Target, an acyl carrier protein from Actinomycetes: MIETTLQGQAQGTVDEAVVASVRAALAAVLKRDAATITGDTRLFDDLGLDSTSVLELLLELENEIGAEFDPDDLEQRHFETVTTLSEYVTEHVSR

Starting antibody Fv: VH: EVQLVQSGAEVKKPGESLKISCKGSGYDSDNIIFGWVRQMPGKGLEWMGMILDNSGTKRYSPSFQGQVTISADKSITTAYLQWSSLKASDTAMYYCARTIYEDFVLRLDPWGQGTLVTVSS VL: DIVMTQTPLSSPVTLGQPASISCRSSQSLVNSNGNNGVSWLQQRPGQPPRLLIYKASTRESGVPDRFSGSGAGTDFTLKISRVEAEDVGVYYCMQGISHPITFGGGTKVEIK

A model of the two together, with the target as the first chain:
């Protein structure tokens, strides 16, 4: 009961600290100003993220957050926008 | 077009330190993810870990965590593999390889020529 | 860790005859996007490994078409349709799906 309620709130909520970490990692990997990166920014189409950059981004995030992502869980849809990646990270790492 | 050139063979005694290098060059040298692979004499391949030369972020195979240090210097596009105290069992060929991550799958291409490390009394 | 089991350990072949190398994994090597994360490497005597095949069946640029890869899930095969003298060496399968990267034990191809 309580677990379902908390999970529902977490699934619909993006952690602002996670968003900041994702923006910082993207800025570092792609050599961009983090201030120009918004939640709606598309990772491939707008920022030019490619296959190699995806791995760099994941390792940067894992280092910054101190957790490892399950590679079997990763899908293309998670890397559509800053928001979708931030939602994945929020849901798949302990806070 | 990307090439990896490793430092030369080493002959060392147990207890000595060692740092070997792998230098990348070519058009794809912006950010290189260097991997290290050990091959003990007459044995197969063992992945040791990898490092992003851009950030220095690294990941070790569990079997090698705490046994070696992987590092990088982005300014010269070079990765390093380092021992603080060598053992005879560290005698092996050490390869570096570029890690490519595509469609959420890793592969290793190209490979360096290898650095033979011999540790004996 | 995903265990990669290669057979045979040694494959002596007559020049011009086919060779077939099997690799089996302890877990499925297909990711959520449907890609098989298996590479095949060739190591000629005294040389570093060389990528031949990735994603189970994609031939790397510059690799002769006598090399082919097949399989899915947990069972993968490298075939050499007609073995040439330069094909002598040890062949390794490798998975790049799950941390850490792991290799098969190798198969030595030699001319008998």
């Amino acid at each position: 009961m309580i677990e379902t309620t908390l999970q529902g709130q977490a699934q619909g909520t993006v952690d602002e600290a996670v968003v900041a970490s994702v923006r910082a990692a993207l800025a570092a990997v792609l050599k961009r100003d983090a201030a120009t990166i918004t939640g709606d920014t598309r990772l491939f189409d707008d920022l030019g993220l490619d296959s190699t950059s995806v791995l760099e981004l994941l390792l940067e995030l894992e280092n910054e957050i101190g957790a490892e992502f399950d590679p079997d869980d990763l899908e293309q849809r998670h890397f559509e926008t800053v928001t979708t990646l931030s939602e994945y990270v929020t849901e798949h790492v302990s806070r | 077009e990307v090439q990896l050139v490793q430092s030369g063979a080493e002959v060392k005694k147990p207890g000595e330190s060692l740092k070997i290098s792998c230098k990348g060059s070519g058009y794809d040298s912006d950010n290189i993810i260097f991997g290290w692979v050990r091959q003990m004499p007459g044995k197969g391949l063992e992945w040791m870990g990898m490092i992003l030369d851009n950030s220095g972020t690294k990941r070790y195979s569990p079997s090698f965590q705490g046994q070696v240090t992987i590092s990088a210097d982005k300014s010269i596009t070079t990765a390093y593999l380092q021992w603080s105290s060598l053992k005879a069992s560290d005698t092996a060929m050490y390869y570096c390889a570029r890690t490519i991550y595509e469609d959420f799958v890793l592969r290793l291409d190209p490979w360096g020529q290898g650095t033979l490390v011999t540790v004996s009394s | 860790d995903i265990v990669m089991t290669q057979t045979p350990l040694s494959s002596p072949v007559t020049l011009g005859q086919p060779a077939s190398i099997s690799c089996r994994s302890s877990q499925s090597l297909v990711n959520s996007n449907g890609n098989n994360g298996v590479s095949w490497l060739q190591q000629r005597p005294g040389q570093p490994p060389r990528l031949l095949i990735y994603k189970a069946s994609t031939r790397e640029s510059g690799v002769p078409d006598r090399f082919s890869g097949s399989g899915a899930g947990t069972d993968f095969t490298l075939k050499i349709s007609r073995v040439e003298a330069e094909d002598v060496g040890v062949y390794y399968c490798m998975q790049g799906i799950s941390h850490p990267i792991t290799f098969g034990g190798g198969t030595k191809v030699e001319i008998k």

The site comprised a helical stretch of the target, where L55 and L59 lay among acidic E56, E60 and E62, and a neighboring region running from the loop at P71 to F79. Heavy-chain CDR-H1 and CDR-H2 met the helical stretch, CDR-H3 spanned both regions, and light-chain CDR-L1 reached the loop. Numbering was sequential along each chain. All structures and effects were computed, and none was measured experimentally. Each mutant was compared with its parent, the best design up to that point.

Heavy-chain S55→E and T57→Q, both in CDR-H2, were together predicted to be deleterious. The serine had hydrogen-bonded to target E60, and the threonine had rested on target L59. The mutant could not be placed reliably on the target. Repulsion between the new glutamate and target E60 was a plausible cause, but the substitutions were not tested separately.

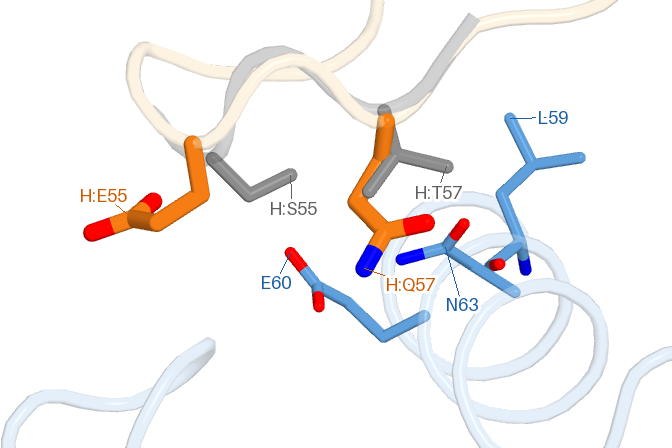
Heavy-chain S55→E and T57→Q laid onto the parent's pose, with old side chains gray, new ones orange, and target L59, E60 and N63 blue. These views use one predicted model apiece and draw its polar contacts as dashes; the text counts only contacts that most of the models share.

Heavy-chain E102→N in CDR-H3 was predicted to be neutral. Packing against target S51 gave way to a hydrogen bond with it, and heavy-chain I33 gained contact with target L59. The two arrangements appeared about equivalent, and the parent was kept.

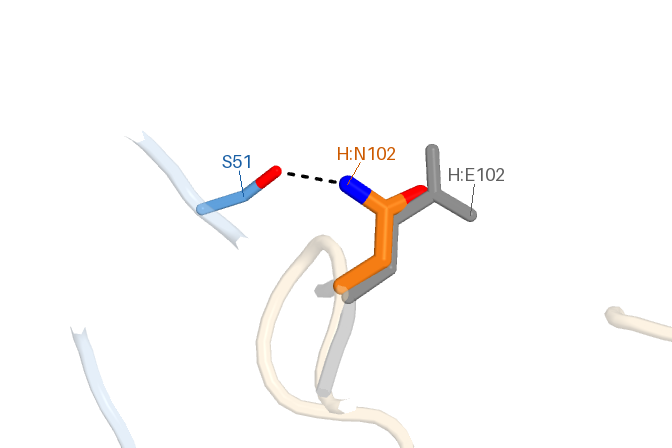
Heavy-chain E102→N beside target S51.

For light-chain I97→Y in CDR-L3, the predicted effect was positive. Isoleucine had only grazed target P71 and D72, whereas tyrosine packed on the first and hydrogen-bonded to the second. Heavy-chain R59 also gained contact with target L59. A longer, aromatic side chain with a polar tip seemed to suit this loop, and the mutant became the parent.

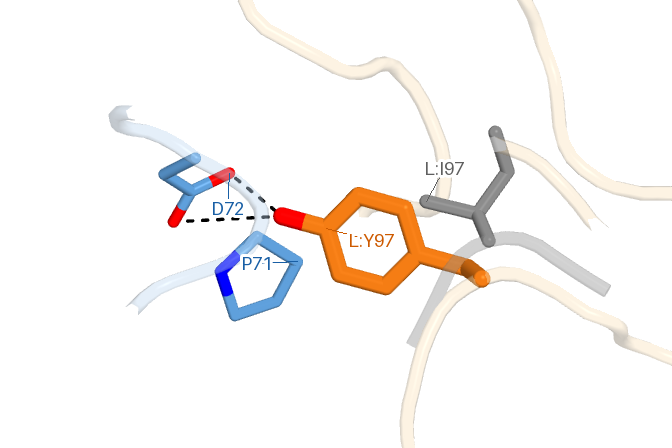
Light-chain I97→Y with target P71 and D72.

Light-chain N33→E in CDR-L1 was favored by the calculation. Asparagine had hydrogen-bonded to the backbone of target L74. Glutamate instead bonded to the backbone of target Q76 and lay against target E75 and Q76. The added packing apparently outweighed the nearby like charge of target E75. This substitution was carried forward.

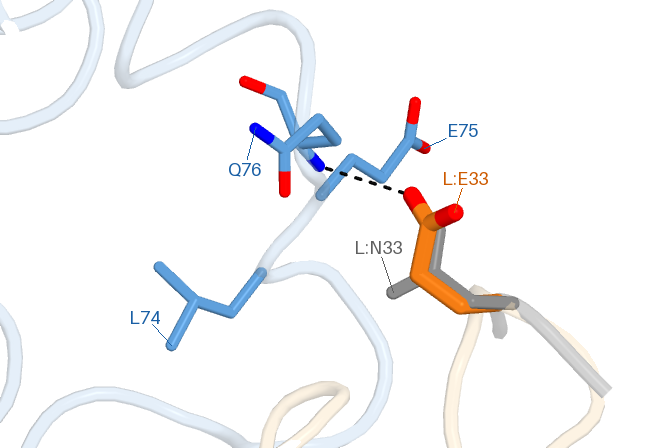
Light-chain N33→E with target L74, E75 and Q76.

Heavy-chain R59→Y in CDR-H2, combined with light-chain S32→G in CDR-L1, was predicted to be highly advantageous. Tyrosine kept arginine's contact with target L59 but gave up its salt bridge to target E62. Serine had touched target D73 and bonded to the backbone of target L74; glycine made backbone-to-backbone hydrogen bonds with target P71 and D72, perhaps because having no side chain let the loops approach. Heavy-chain N31 also gained contacts with target T52 and E56, and heavy-chain N54 with target K31. Neither substitution could be credited alone, and both entered the parent.

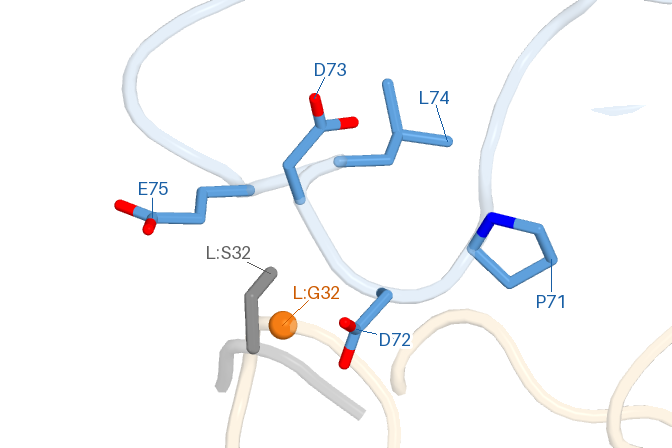
Light-chain S32→G beside target residues P71 through E75.

Heavy-chain L52→H in CDR-H2 was predicted to be very damaging. Histidine packed against target E56, as leucine had, and added a hydrogen bond to it. However, heavy-chain N31, N54 and S55 each lost a bond to that glutamate, suggesting that the new polar group disrupted an existing network. Leucine stayed.

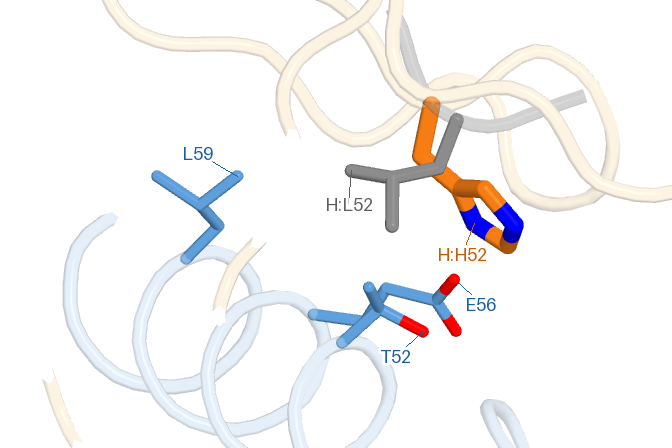
Heavy-chain L52→H with target T52, E56 and L59.

The predicted effect of heavy-chain F104→Q in CDR-H3 was strongly negative. Phenylalanine had covered target L74, E75, Q76 and F79, while glutamine reached only the first two. A flexible amide probably could not replace the ring's broad nonpolar surface, and the mutant was set aside.

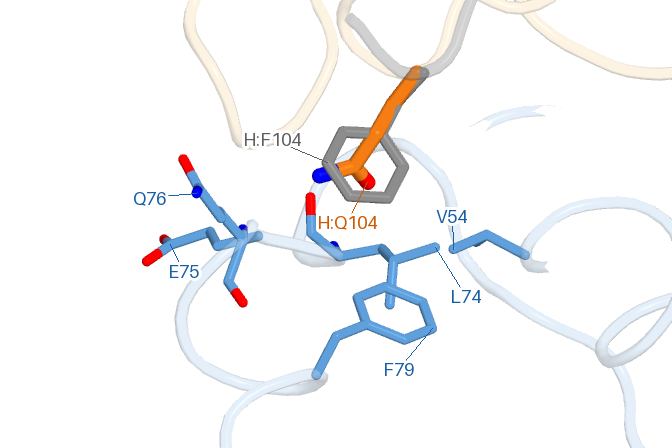
Heavy-chain F104→Q with target V54, L74, E75, Q76 and F79.

Heavy-chain T57→K was heavily disfavored by the calculation. In this parent, threonine packed on target L59 and E60 and hydrogen-bonded to the latter. Lysine formed a salt bridge with target E60 but lost the packing, and heavy-chain M50 lost contact with target L55. The close fit of the short side chain seemed to matter more than complementary charge, and threonine was retained.

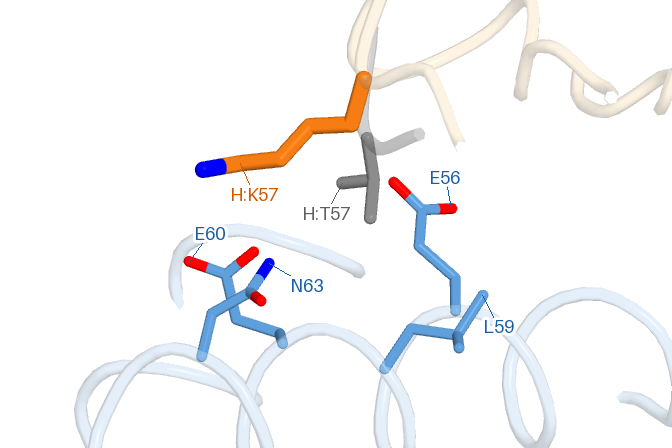
Heavy-chain T57→K with target E56, L59, E60 and N63.

Heavy-chain N54→D in CDR-H2 and light-chain H99→K in CDR-L3 were predicted to be tolerated, with no net gain. Aspartate traded asparagine's hydrogen bonds with target V29, K31 and E56 for a salt bridge to target K31. Lysine kept histidine's contact with target L59 and turned its hydrogen bond to target E62 into a salt bridge. The gains apparently balanced the losses, and the parent stood.

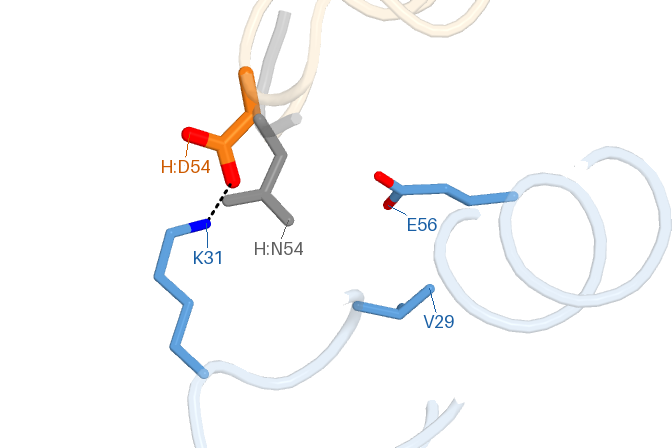
Heavy-chain N54→D with target V29, K31 and E56.

Heavy-chain L106→W in CDR-H3 with light-chain E33→A was predicted to be severely deleterious. Tryptophan packed against target L55, which leucine had hardly reached, but heavy-chain M50 lost that contact and heavy-chain N31 lost target T52 and E56. Alanine gave up glutamate's contacts with target E75 and Q76 and only brushed target L74. Crowding at the helix, lost reach at the loop, or both may have been responsible. Neither substitution was kept.

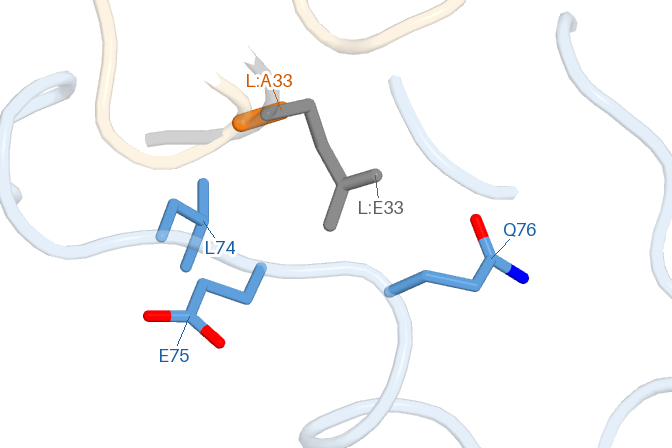
Light-chain E33→A with target L74, E75 and Q76.

For light-chain G32→R, the predicted effect was sharply negative. Arginine made salt bridges with target D73 and E75 and bonded to the backbone of target D72, but glycine's backbone-to-backbone pairing disappeared. Heavy-chain Y59 and light-chain H99 also lost contact with target L59. Accommodating the long side chain probably shifted the wider interface, and glycine remained.

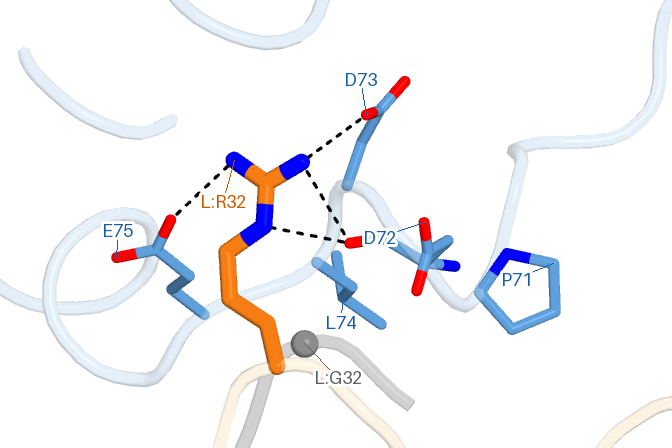
Light-chain G32→R beside target residues P71 through E75.

Heavy-chain T57→N and light-chain E33→V were disfavored as a pair by the calculation. Asparagine kept a hydrogen bond to target E60 without threonine's packing on target L59 and E60. Valine did the converse, keeping contact with target E75 without the bond to the backbone of target Q76. Each seemed to fill only part of the old residue's role, and the parent was unchanged.

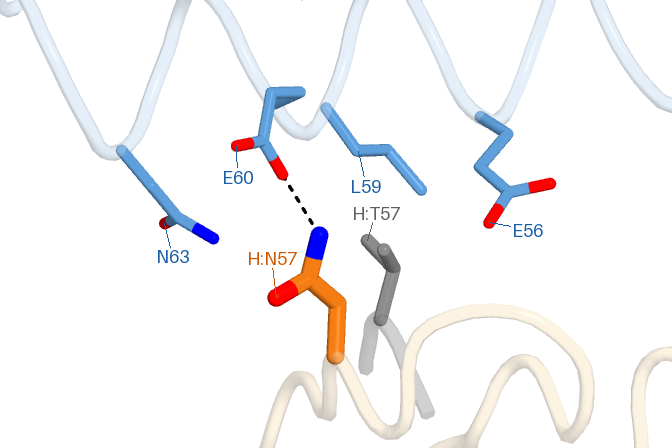
Heavy-chain T57→N with target E56, L59, E60 and N63.

Heavy-chain Y101→W in CDR-H3 plus light-chain S98→W in CDR-L3 was predicted to be neutral. The heavy-chain tryptophan kept target V54 and L55 and added L58, but lost a backbone hydrogen bond to target S51. Where serine had skimmed target P71, the light-chain tryptophan packed on target L55, L58, F69 and P71 and bonded to target E62 and the F69 backbone. Contacts lost by heavy-chain N31 and M50 may have offset these gains. The pair was not adopted.

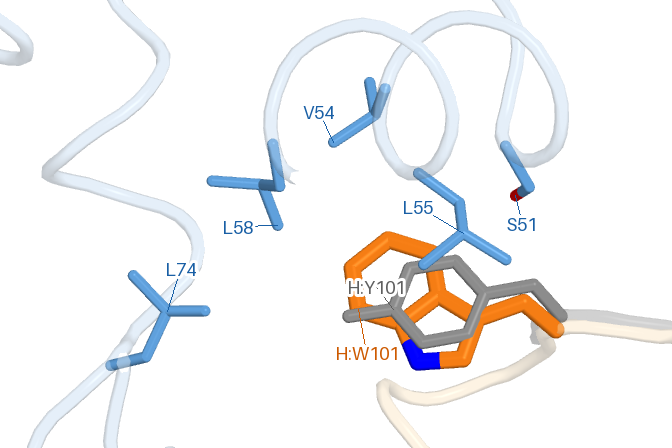
Heavy-chain Y101→W with target S51, V54, L55, L58 and L74.

When heavy-chain Y101→W was paired with light-chain H99→L, the predicted effect was negative. Tryptophan made the same contacts as before. Leucine could not supply histidine's hydrogen bond to target E62 and scarcely met target L59, while heavy-chain M50 lost target L55 and L59. This cast suspicion on the leucine, although neither substitution was tested alone. The parent was retained.

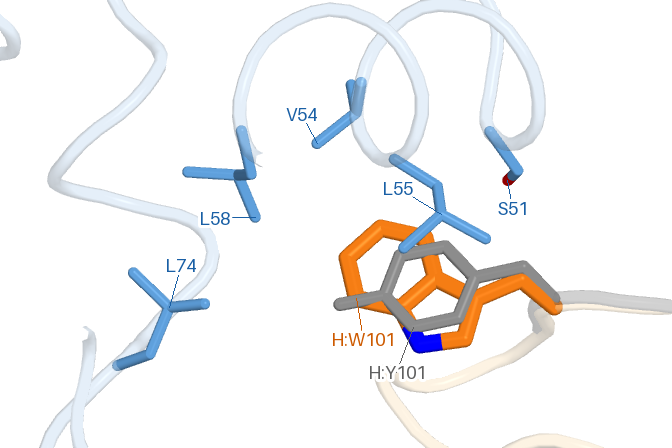
Heavy-chain Y101→W near target S51, V54, L55, L58 and L74.

Heavy-chain L52→I with light-chain E33→D was predicted to be damaging. Isoleucine still lay against target E56, but neighboring heavy-chain N54 and S55 lost backbone hydrogen bonds to target K31 and E56. The shorter aspartate stayed near the like charge of target E75 without glutamate's packing or its bond to target Q76. Either change could have contributed, and both were dropped.

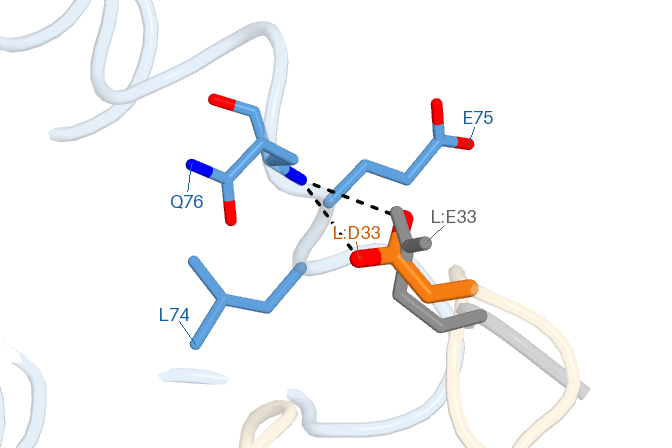
Light-chain E33→D with target L74, E75 and Q76.

Heavy-chain T57→Y and light-chain G32→Y were together strongly disfavored by the calculation and were not kept. Threonine had fitted against target L59 and E60, and glycine against the backbone of target P71 and D72. No dependable pose emerged for the mutant, so crowding by the rings remained a conjecture.

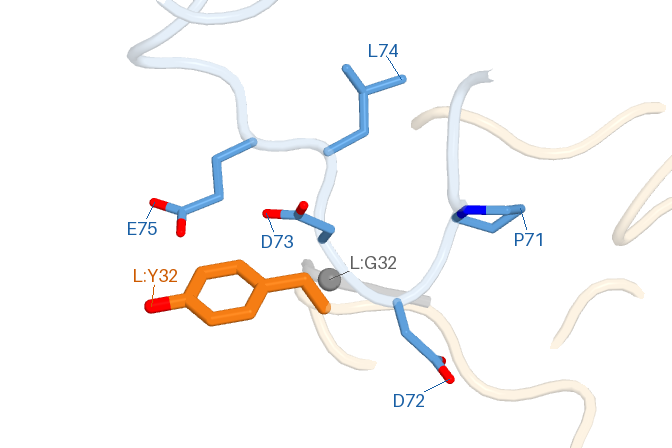
Light-chain G32→Y beside target residues P71 through E75.

Heavy-chain Y101→S was predicted to be highly deleterious. Tyrosine had covered target V54 and L55 while its backbone bonded to target S51. The mutant's placement was too uncertain to assign contacts, but removing the ring probably took away an important hydrophobic anchor.

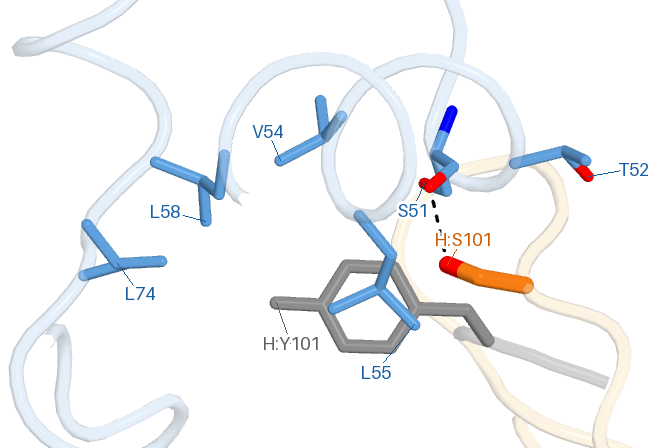
Heavy-chain Y101→S with target S51, T52, V54, L55, L58 and L74.

The best design carried heavy-chain R59→Y and light-chain S32→G, N33→E and I97→Y. It was strongly favored over the start by the calculation, and its interface was predicted with confidence.

Final antibody Fv: VH: EVQLVQSGAEVKKPGESLKISCKGSGYDSDNIIFGWVRQMPGKGLEWMGMILDNSGTKYYSPSFQGQVTISADKSITTAYLQWSSLKASDTAMYYCARTIYEDFVLRLDPWGQGTLVTVSS VL: DIVMTQTPLSSPVTLGQPASISCRSSQSLVNGEGNNGVSWLQQRPGQPPRLLIYKASTRESGVPDRFSGSGAGTDFTLKISRVEAEDVGVYYCMQGYSHPITFGGGTKVEIK

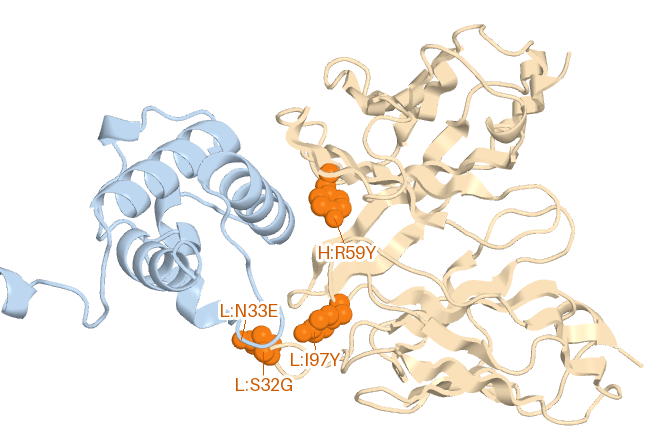
The final complex, with the target pale blue, the antibody pale orange, and side chains differing from the start as orange spheres.

Overall, the predictions favored nonpolar cover for the target's hydrophobic residues: an aromatic ring at heavy-chain 101 over target V54 and L55, heavy-chain F104 against target L74 and F79, and heavy-chain M50 and Y59 on target L59. Along the acidic side of the helix, they favored compact hydrogen-bonding residues. Heavy-chain N31, N54 and S55 surrounded target E56 beside nonpolar heavy-chain L52, heavy-chain T57 met target E60, and light-chain H99 met target E62. At the target loop, the preferred light-chain combination was glycine at 32 for backbone pairing, glutamate at 33 to reach the backbone of target Q76, and tyrosine at 97 against target P71 and D72.

The calculations argued against removing the CDR-H3 rings, disturbing the network around target E56, or placing large side chains at heavy-chain 57 and light-chain 32. Although the site was acidic, no mutant that added lysine or arginine was favored, and new salt bridges did not appear to repay lost packing or backbone hydrogen bonds.